The target was a serine/threonine protein phosphatase from Arthrobacter.

Target sequence: MVTPLPAQNTFDHLRSSDGEHVGYINLTQDGRFVPFDLLHRQRAEPMDLDEAENLLDELGLRMFTEDWWLIRDGQQEKVLICEIRRDSISVARAMPGTIAKSVDLTETIDLPLPTDRLVQTGQSA

Starting minibinder sequence: SPLEEKYELRLYPNFVILIDKIRKLMFVIESKKEFYSVLKENGYSKKEILELAKMKGGLNHPIFQ

The two are predicted to dock like this:
Amino acid sequence: MVTPLPAQNTFDHLRSSDGEHVGYINLTQDGRFVPFDLLHRQRAEPMDLDEAENLLDELGLRMFTEDWWLIRDGQQEKVLICEIRRDSISVARAMPGTIAKSVDLTETIDLPLPTDRLVQTGQSA
Amino acid sequence: SPLEEKYELRLYPNFVILIDKIRKLMFVIESKKEFYSVLKENGYSKKEILELAKMKGGLNHPIFQ
Repeated sequence: MVTPLPAQNTFDHLRSSDGEHVGYINLTQDGRFVPFDLLHRQRAEPMDLDEAENLLDELGLRMFTEDWWLIRDGQQEKVLICEIRRDSISVARAMPGTIAKSVDLTETIDLPLPTDRLVQTGQSA
Repeated sequence: SPLEEKYELRLYPNFVILIDKIRKLMFVIESKKEFYSVLKENGYSKKEILELAKMKGGLNHPIFQ
């Protein structure tokens, strides 16, 4: 279901404006570039390098502000991303309330990347 | 500082993350309005909210413009 980052010819992409690690770019055998976000998800079909870089720069770290659901025991539970590491991600349950932008850090859950247990509703454009 | 012993503020171009180290809460905040409403809903006083907004020069951050 989930596709891992290609093991070869995949390199970190740092946003030039601030040096932030915002994803990965894979160089294909036919000389094109595939952008992957920090969750190891492919974000576009193969393209030119500058296009892949610009796409990742625009995506940035917005996954922190987006809605996510953790699939657990056949149920979906609203979570927020707490931290993204190279090969794992930490999430925590969204606190009950009118604004689901807060979490209790005492019960974080770590997942390896890539993961099919973390899903979105209404993927951002 | 005493404020940084209790809180951590992570500044990103279009949002901030506030961590309350004592209550072990994390907030993801994308606007000035959200900052005040989320913290008020979670029991922070107006004074506390204003002090947190000033951390790390936060008032100059785009979300507070």

The structures and binding effects described here, however plausible, were all predicted rather than measured.

## Variant 1: Glu41 to Gly

In the starting design, the first incumbent, Glu41 on the binder's second helix hydrogen-bonded to the target's Thr98, including its backbone. With Gly there, predicted binding was essentially unchanged. Glycine only grazed the target's Ile99, so the lost bonds apparently contributed little. The incumbent stayed.

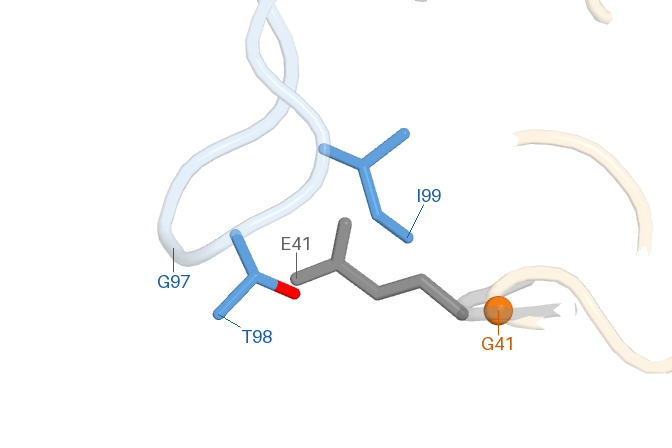
Glu41 to Gly near the target's Thr98 and Ile99, with the old side chain gray, the new one orange and target residues blue. Each close-up shows one of several predicted models, with close polar atoms joined by dashes; the discussion ignores those that don't recur across predictions.

## Variant 2: Glu41 to Lys

Swapping the same Thr98-bonding glutamate for Lys reversed its charge. This seemed not to matter for computed binding. Lysine also hydrogen-bonded to the target's Thr98, suggesting a site indifferent to charge, and was not kept.

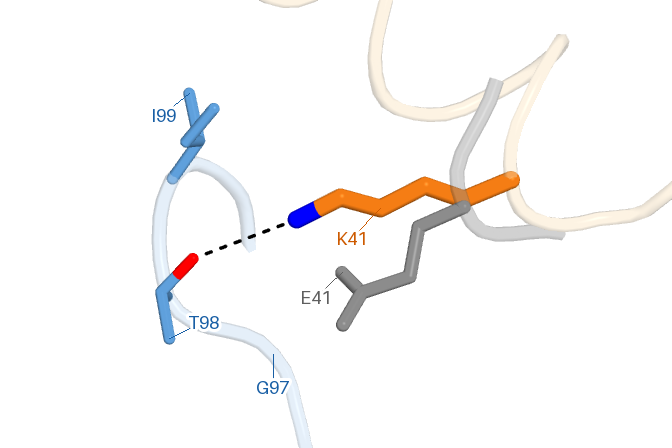
Glu41 to Lys near the target's Thr98 and Ile99.

## Variant 3: Glu30 to Trp

Glu30, in a binder loop, lay against the target's Thr65 and formed a salt bridge with its Lys101. After the swap to Trp, the binder was expected to bind far more loosely. No reliable bound arrangement emerged. Lost charge pairing or added bulk could have been responsible, and Glu30 stayed.

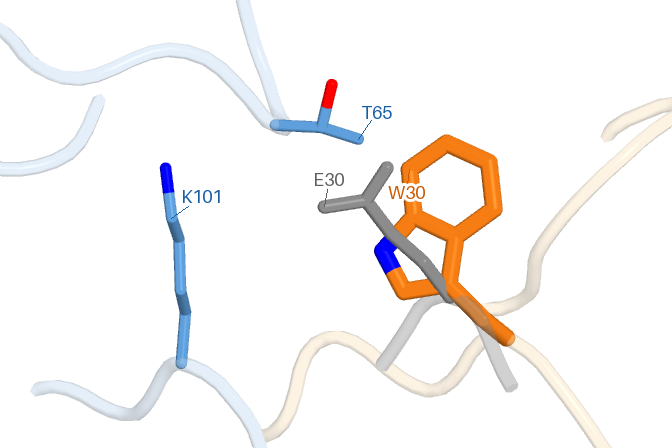
Glu30 to Trp beside the target's Thr65 and Lys101.

## Variant 4: Leu25 to Lys

Leu25, on the binder's third strand, rested against the target's Met95. The predicted effect of Lys on binding was positive, and this variant became the incumbent. Lysine only brushed the target's Val103 and Leu105, which did not explain the gain, although its positive charge may have suited the target's nearby Asp104.

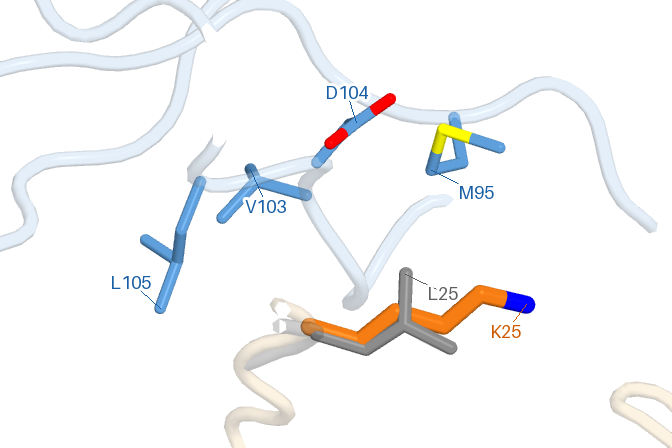
Leu25 to Lys among the target's Met95, Val103, Asp104 and Leu105.

## Variant 5: Phe15 to Ile

Phe15, on the binder's second strand, covered the target's helical residues Leu61, Phe64 and Thr65. In modelled binding, the Ile variant was severely impaired and was dropped. Isoleucine reached only Thr65. Though still hydrophobic, the smaller, branched side chain probably could not span the patch as the flat ring had.

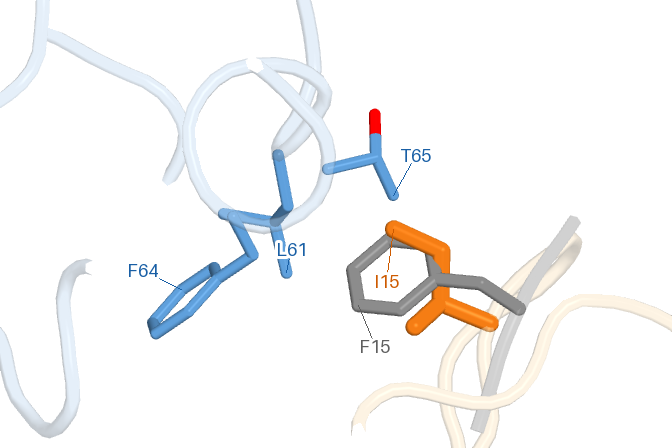
Phe15 to Ile facing the target's Leu61, Phe64 and Thr65.

## Variant 6: Val38 to Ile

Val38, on the binder's second helix, had no consistent target contact in the incumbent. Enlarging it to Ile appeared to make little difference to predicted binding. Both Ile38 and the binder's Glu34 now leaned on the target's Lys101, but this packing evidently added little. Val38 was retained.

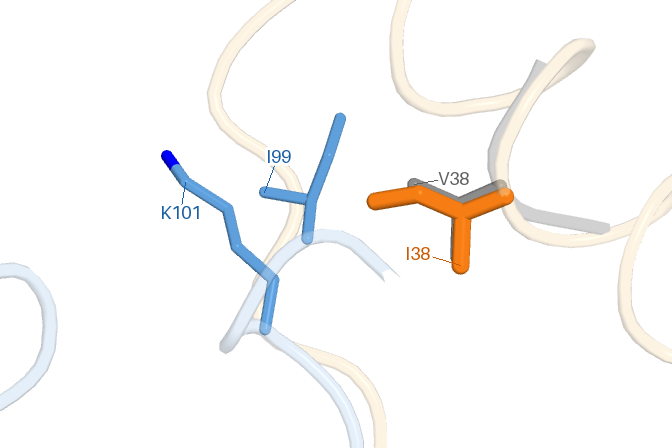
Val38 to Ile near the target's Ile99 and Lys101.

## Variant 7: Val28 to Trp

Val28, on the binder's third strand, nestled against the target's Thr65 and shared a backbone hydrogen bond with its Lys101. With Trp in its place, the binder was predicted to bind much more loosely. The complex could not be modelled with confidence, perhaps because the large indole crowded a space suited to valine. The swap was discarded.

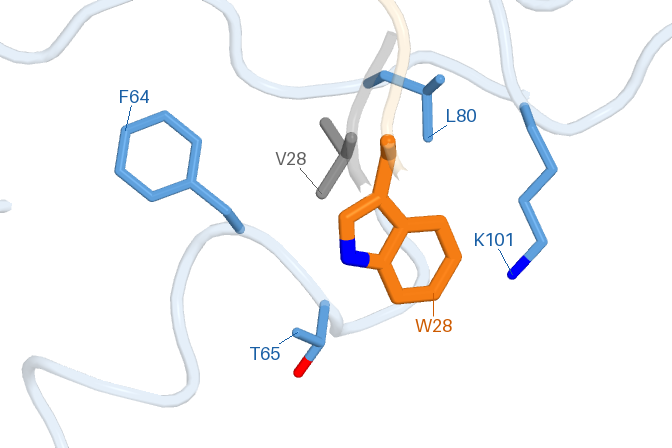
Val28 to Trp near the target's Phe64, Thr65, Leu80 and Lys101.

## Variant 8: Met26 to Arg

Met26, on the same binder strand, contacted the target's Cys82, Val103 and Leu105 and paired with the backbone of Val103. The computed effect of Arg on binding was strongly negative, so Met26 stayed. No dependable docking was found. Burying a charged group among these nonpolar side chains was probably too costly.

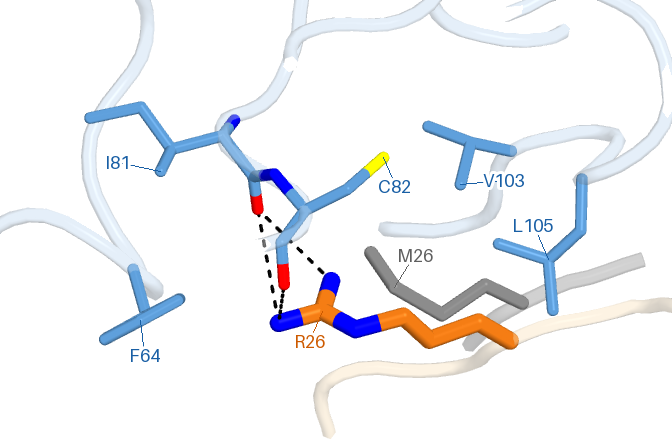
Met26 to Arg among the target's Cys82, Val103 and Leu105.

## Variant 9: Asn42 to Tyr

Asn42, on the binder's second helix, only skimmed the target's Ser102. The Tyr variant was improved in predicted binding and became the incumbent, carrying Lys25 with it. Tyrosine hydrogen-bonded to Ser102, and the binder's Lys25 gained a salt bridge with the target's Asp104. The longer side chain's reach may have helped, directly or by adjusting the fit.

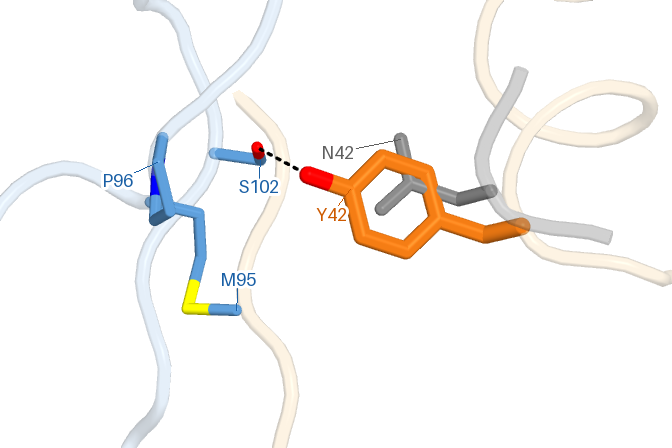
Asn42 to Tyr near the target's Met95, Pro96 and Ser102.

## Variant 10: Pro13 to Ala

Pro13, in a binder loop, lightly touched the target's Arg15 and Asp18. Replacing it with Ala seemed of little consequence for modelled binding. Alanine made the same faint contacts, suggesting that proline's rigidity was unnecessary here. The incumbent stood.

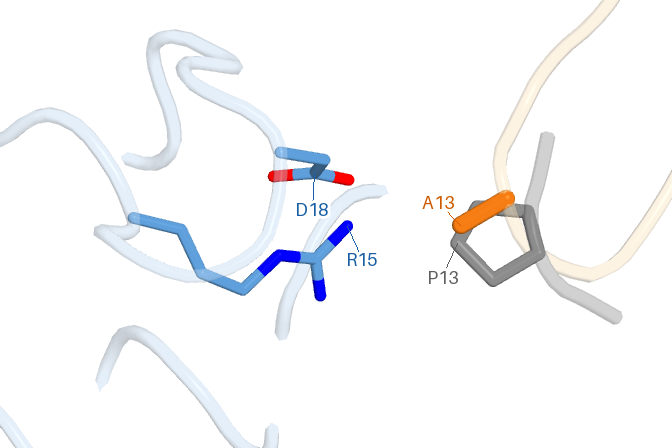
Pro13 to Ala near the target's Arg15 and Asp18.

## Variant 11: Met55 to Arg

Met55, on the binder's third helix, made no lasting contact with the target. After the swap to Arg, the binder was expected to bind more tightly, and Arg55 joined Lys25 and Tyr42 in the incumbent. The contacts offered no explanation. Arginine had no stable target partner either, and the binder's Lys25 and Tyr42 lost their bonds to the target's Asp104 and Ser102.

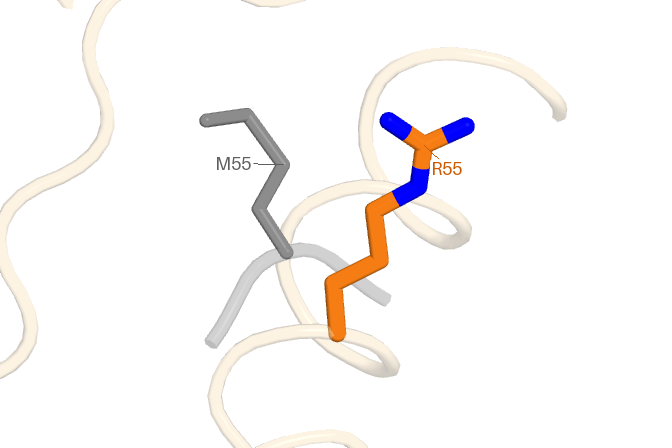
Met55 to Arg, with the old binder laid onto the new pose and no target residue close enough to draw.

## Variant 12: Glu41 to Leu

In this incumbent, the binder's Glu41 merely grazed the target's Ile99. The predicted effect of Leu on binding was neutral, and it was not adopted. Leucine settled against Ile99, a sensible hydrophobic pairing, but as with Gly and Lys, the choice of side chain seemed to count for little.

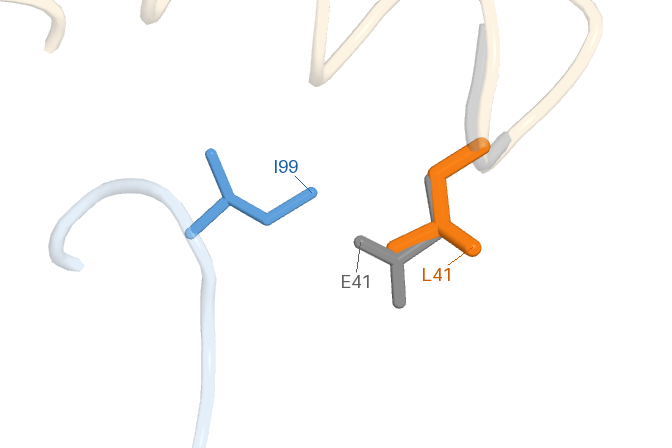
Glu41 to Leu beside the target's Ile99.

## Variant 13: Phe35 to Leu

Phe35, on the binder's second helix, had no persistent contact with the target. The Leu variant was about unchanged in computed binding, so Phe35 remained. Leucine did not engage the target either, and presumably preserved enough hydrophobic character for any role within the binder.

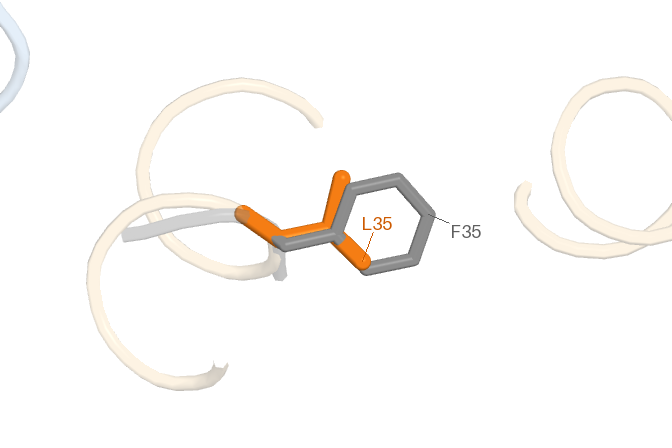
Phe35 to Leu, with no target residue close enough to draw.

## Variant 14: Val28 to Trp

This swap recurred, now with Tyr42 and Arg55 present. The binder's Val28 still met the target's Thr65 and the backbone of Lys101. Trp seemed to hurt predicted binding, and was again dropped.

This time a complex was modelled. Tryptophan kept the Lys101 backbone bond, added a hydrogen bond to the backbone of the target's Phe64, and pressed against Phe64, Thr65, Leu80 to Cys82 and Lys101 to Val103. However, the binder's Arg10 lost its bond to the Cys82 backbone, and its Ile17 lost touch with Phe64. The indole probably made room by displacing its neighbours, consistent with crowding in both Trp28 variants.

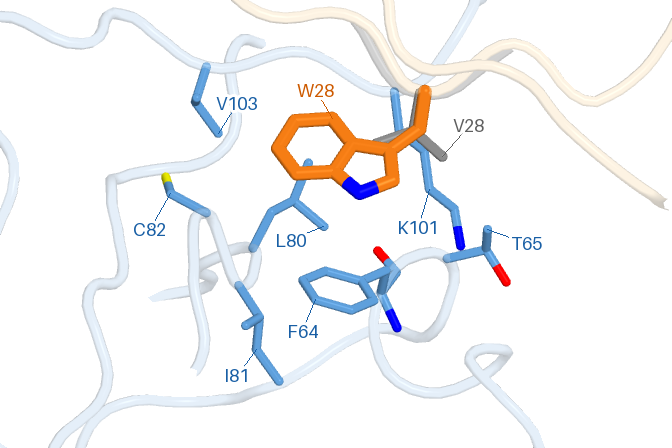
Val28 to Trp among the target's Phe64, Thr65, Cys82, Lys101 and Val103.

## Variant 15: Ser37 to Ala

Ser37, on the binder's second helix, sat against the target's Ile99. After the swap to Ala, the binder was expected to bind much as before. Alanine kept that contact, implying that the hydroxyl was dispensable. The incumbent was retained.

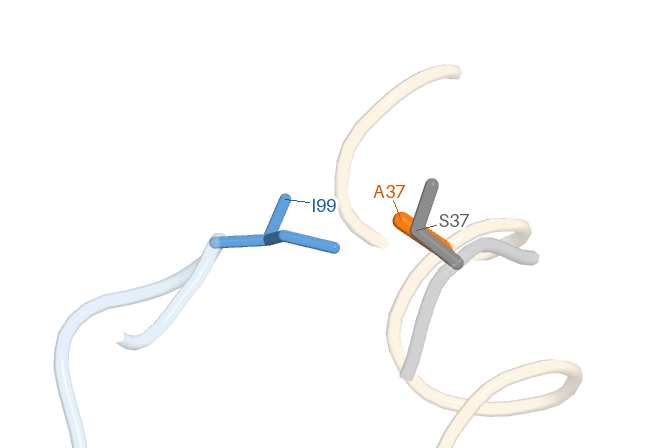
Ser37 to Ala beside the target's Ile99.

## Variant 16: Ser37 to Asp

Asp placed a negative charge where the binder's Ser37 met the target's Ile99. The modelled effect on binding was neutral, and Ser37 stayed. Aspartate made only glancing contact with Ile99, so this packing seemed to contribute little.

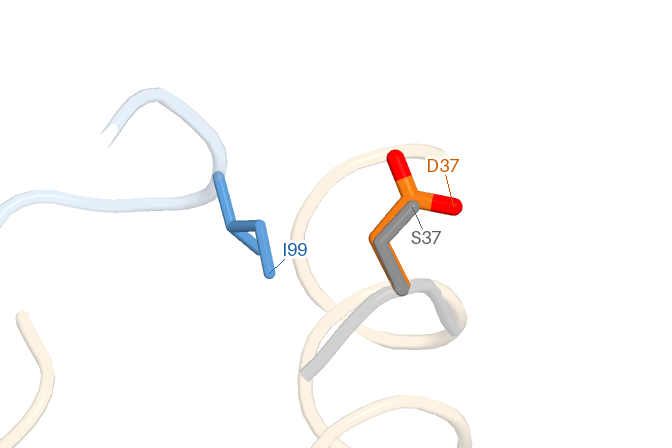
Ser37 to Asp beside the target's Ile99.

## What the predictions favored

The best design combined Leu25 to Lys, Asn42 to Tyr and Met55 to Arg. It had a confidently modelled interface and was predicted to bind far better than the starting design.

Final sequence: SPLEEKYELRLYPNFVILIDKIRKKMFVIESKKEFYSVLKEYGYSKKEILELAKRKGGLNHPIFQ

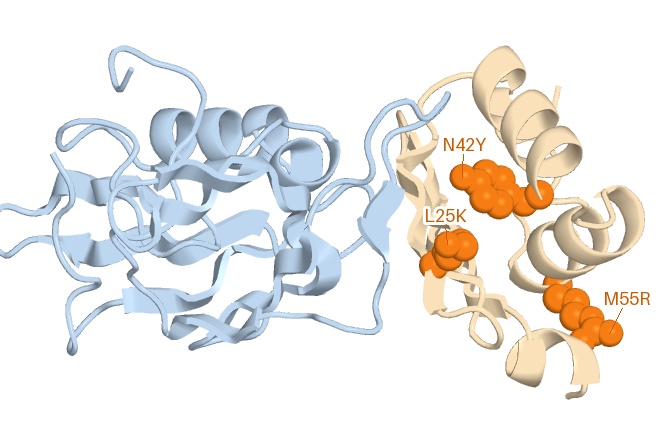
The final complex, with the target pale blue, the binder pale orange and side chains differing from the start as orange spheres.

The predictions favored keeping Lys25, Tyr42 and Arg55, although none held a firm target contact in the final model. The interface rested instead on the binder's strands. Lys24, Met26 and Val28 paired with the backbone of the target's Leu105, Val103 and Lys101, respectively. The binder's Arg10, Tyr12, Ile17 and Phe27 added contacts but were never varied.

Within the binder, the predictions favored a broad aromatic ring at position 15 over the target's Leu61 and Phe64, a flexible nonpolar chain at 26 against Cys82, Val103 and Leu105, and a compact side chain at 28 beside Thr65. Glu was preferred to Trp at 30, although its salt bridge was absent from the final model. Positions 13, 35, 37, 38 and 41 tolerated the swaps tried. The changes to avoid were shrinking the ring at 15, burying charge at 26, and adding tryptophan's bulk at 28 or 30.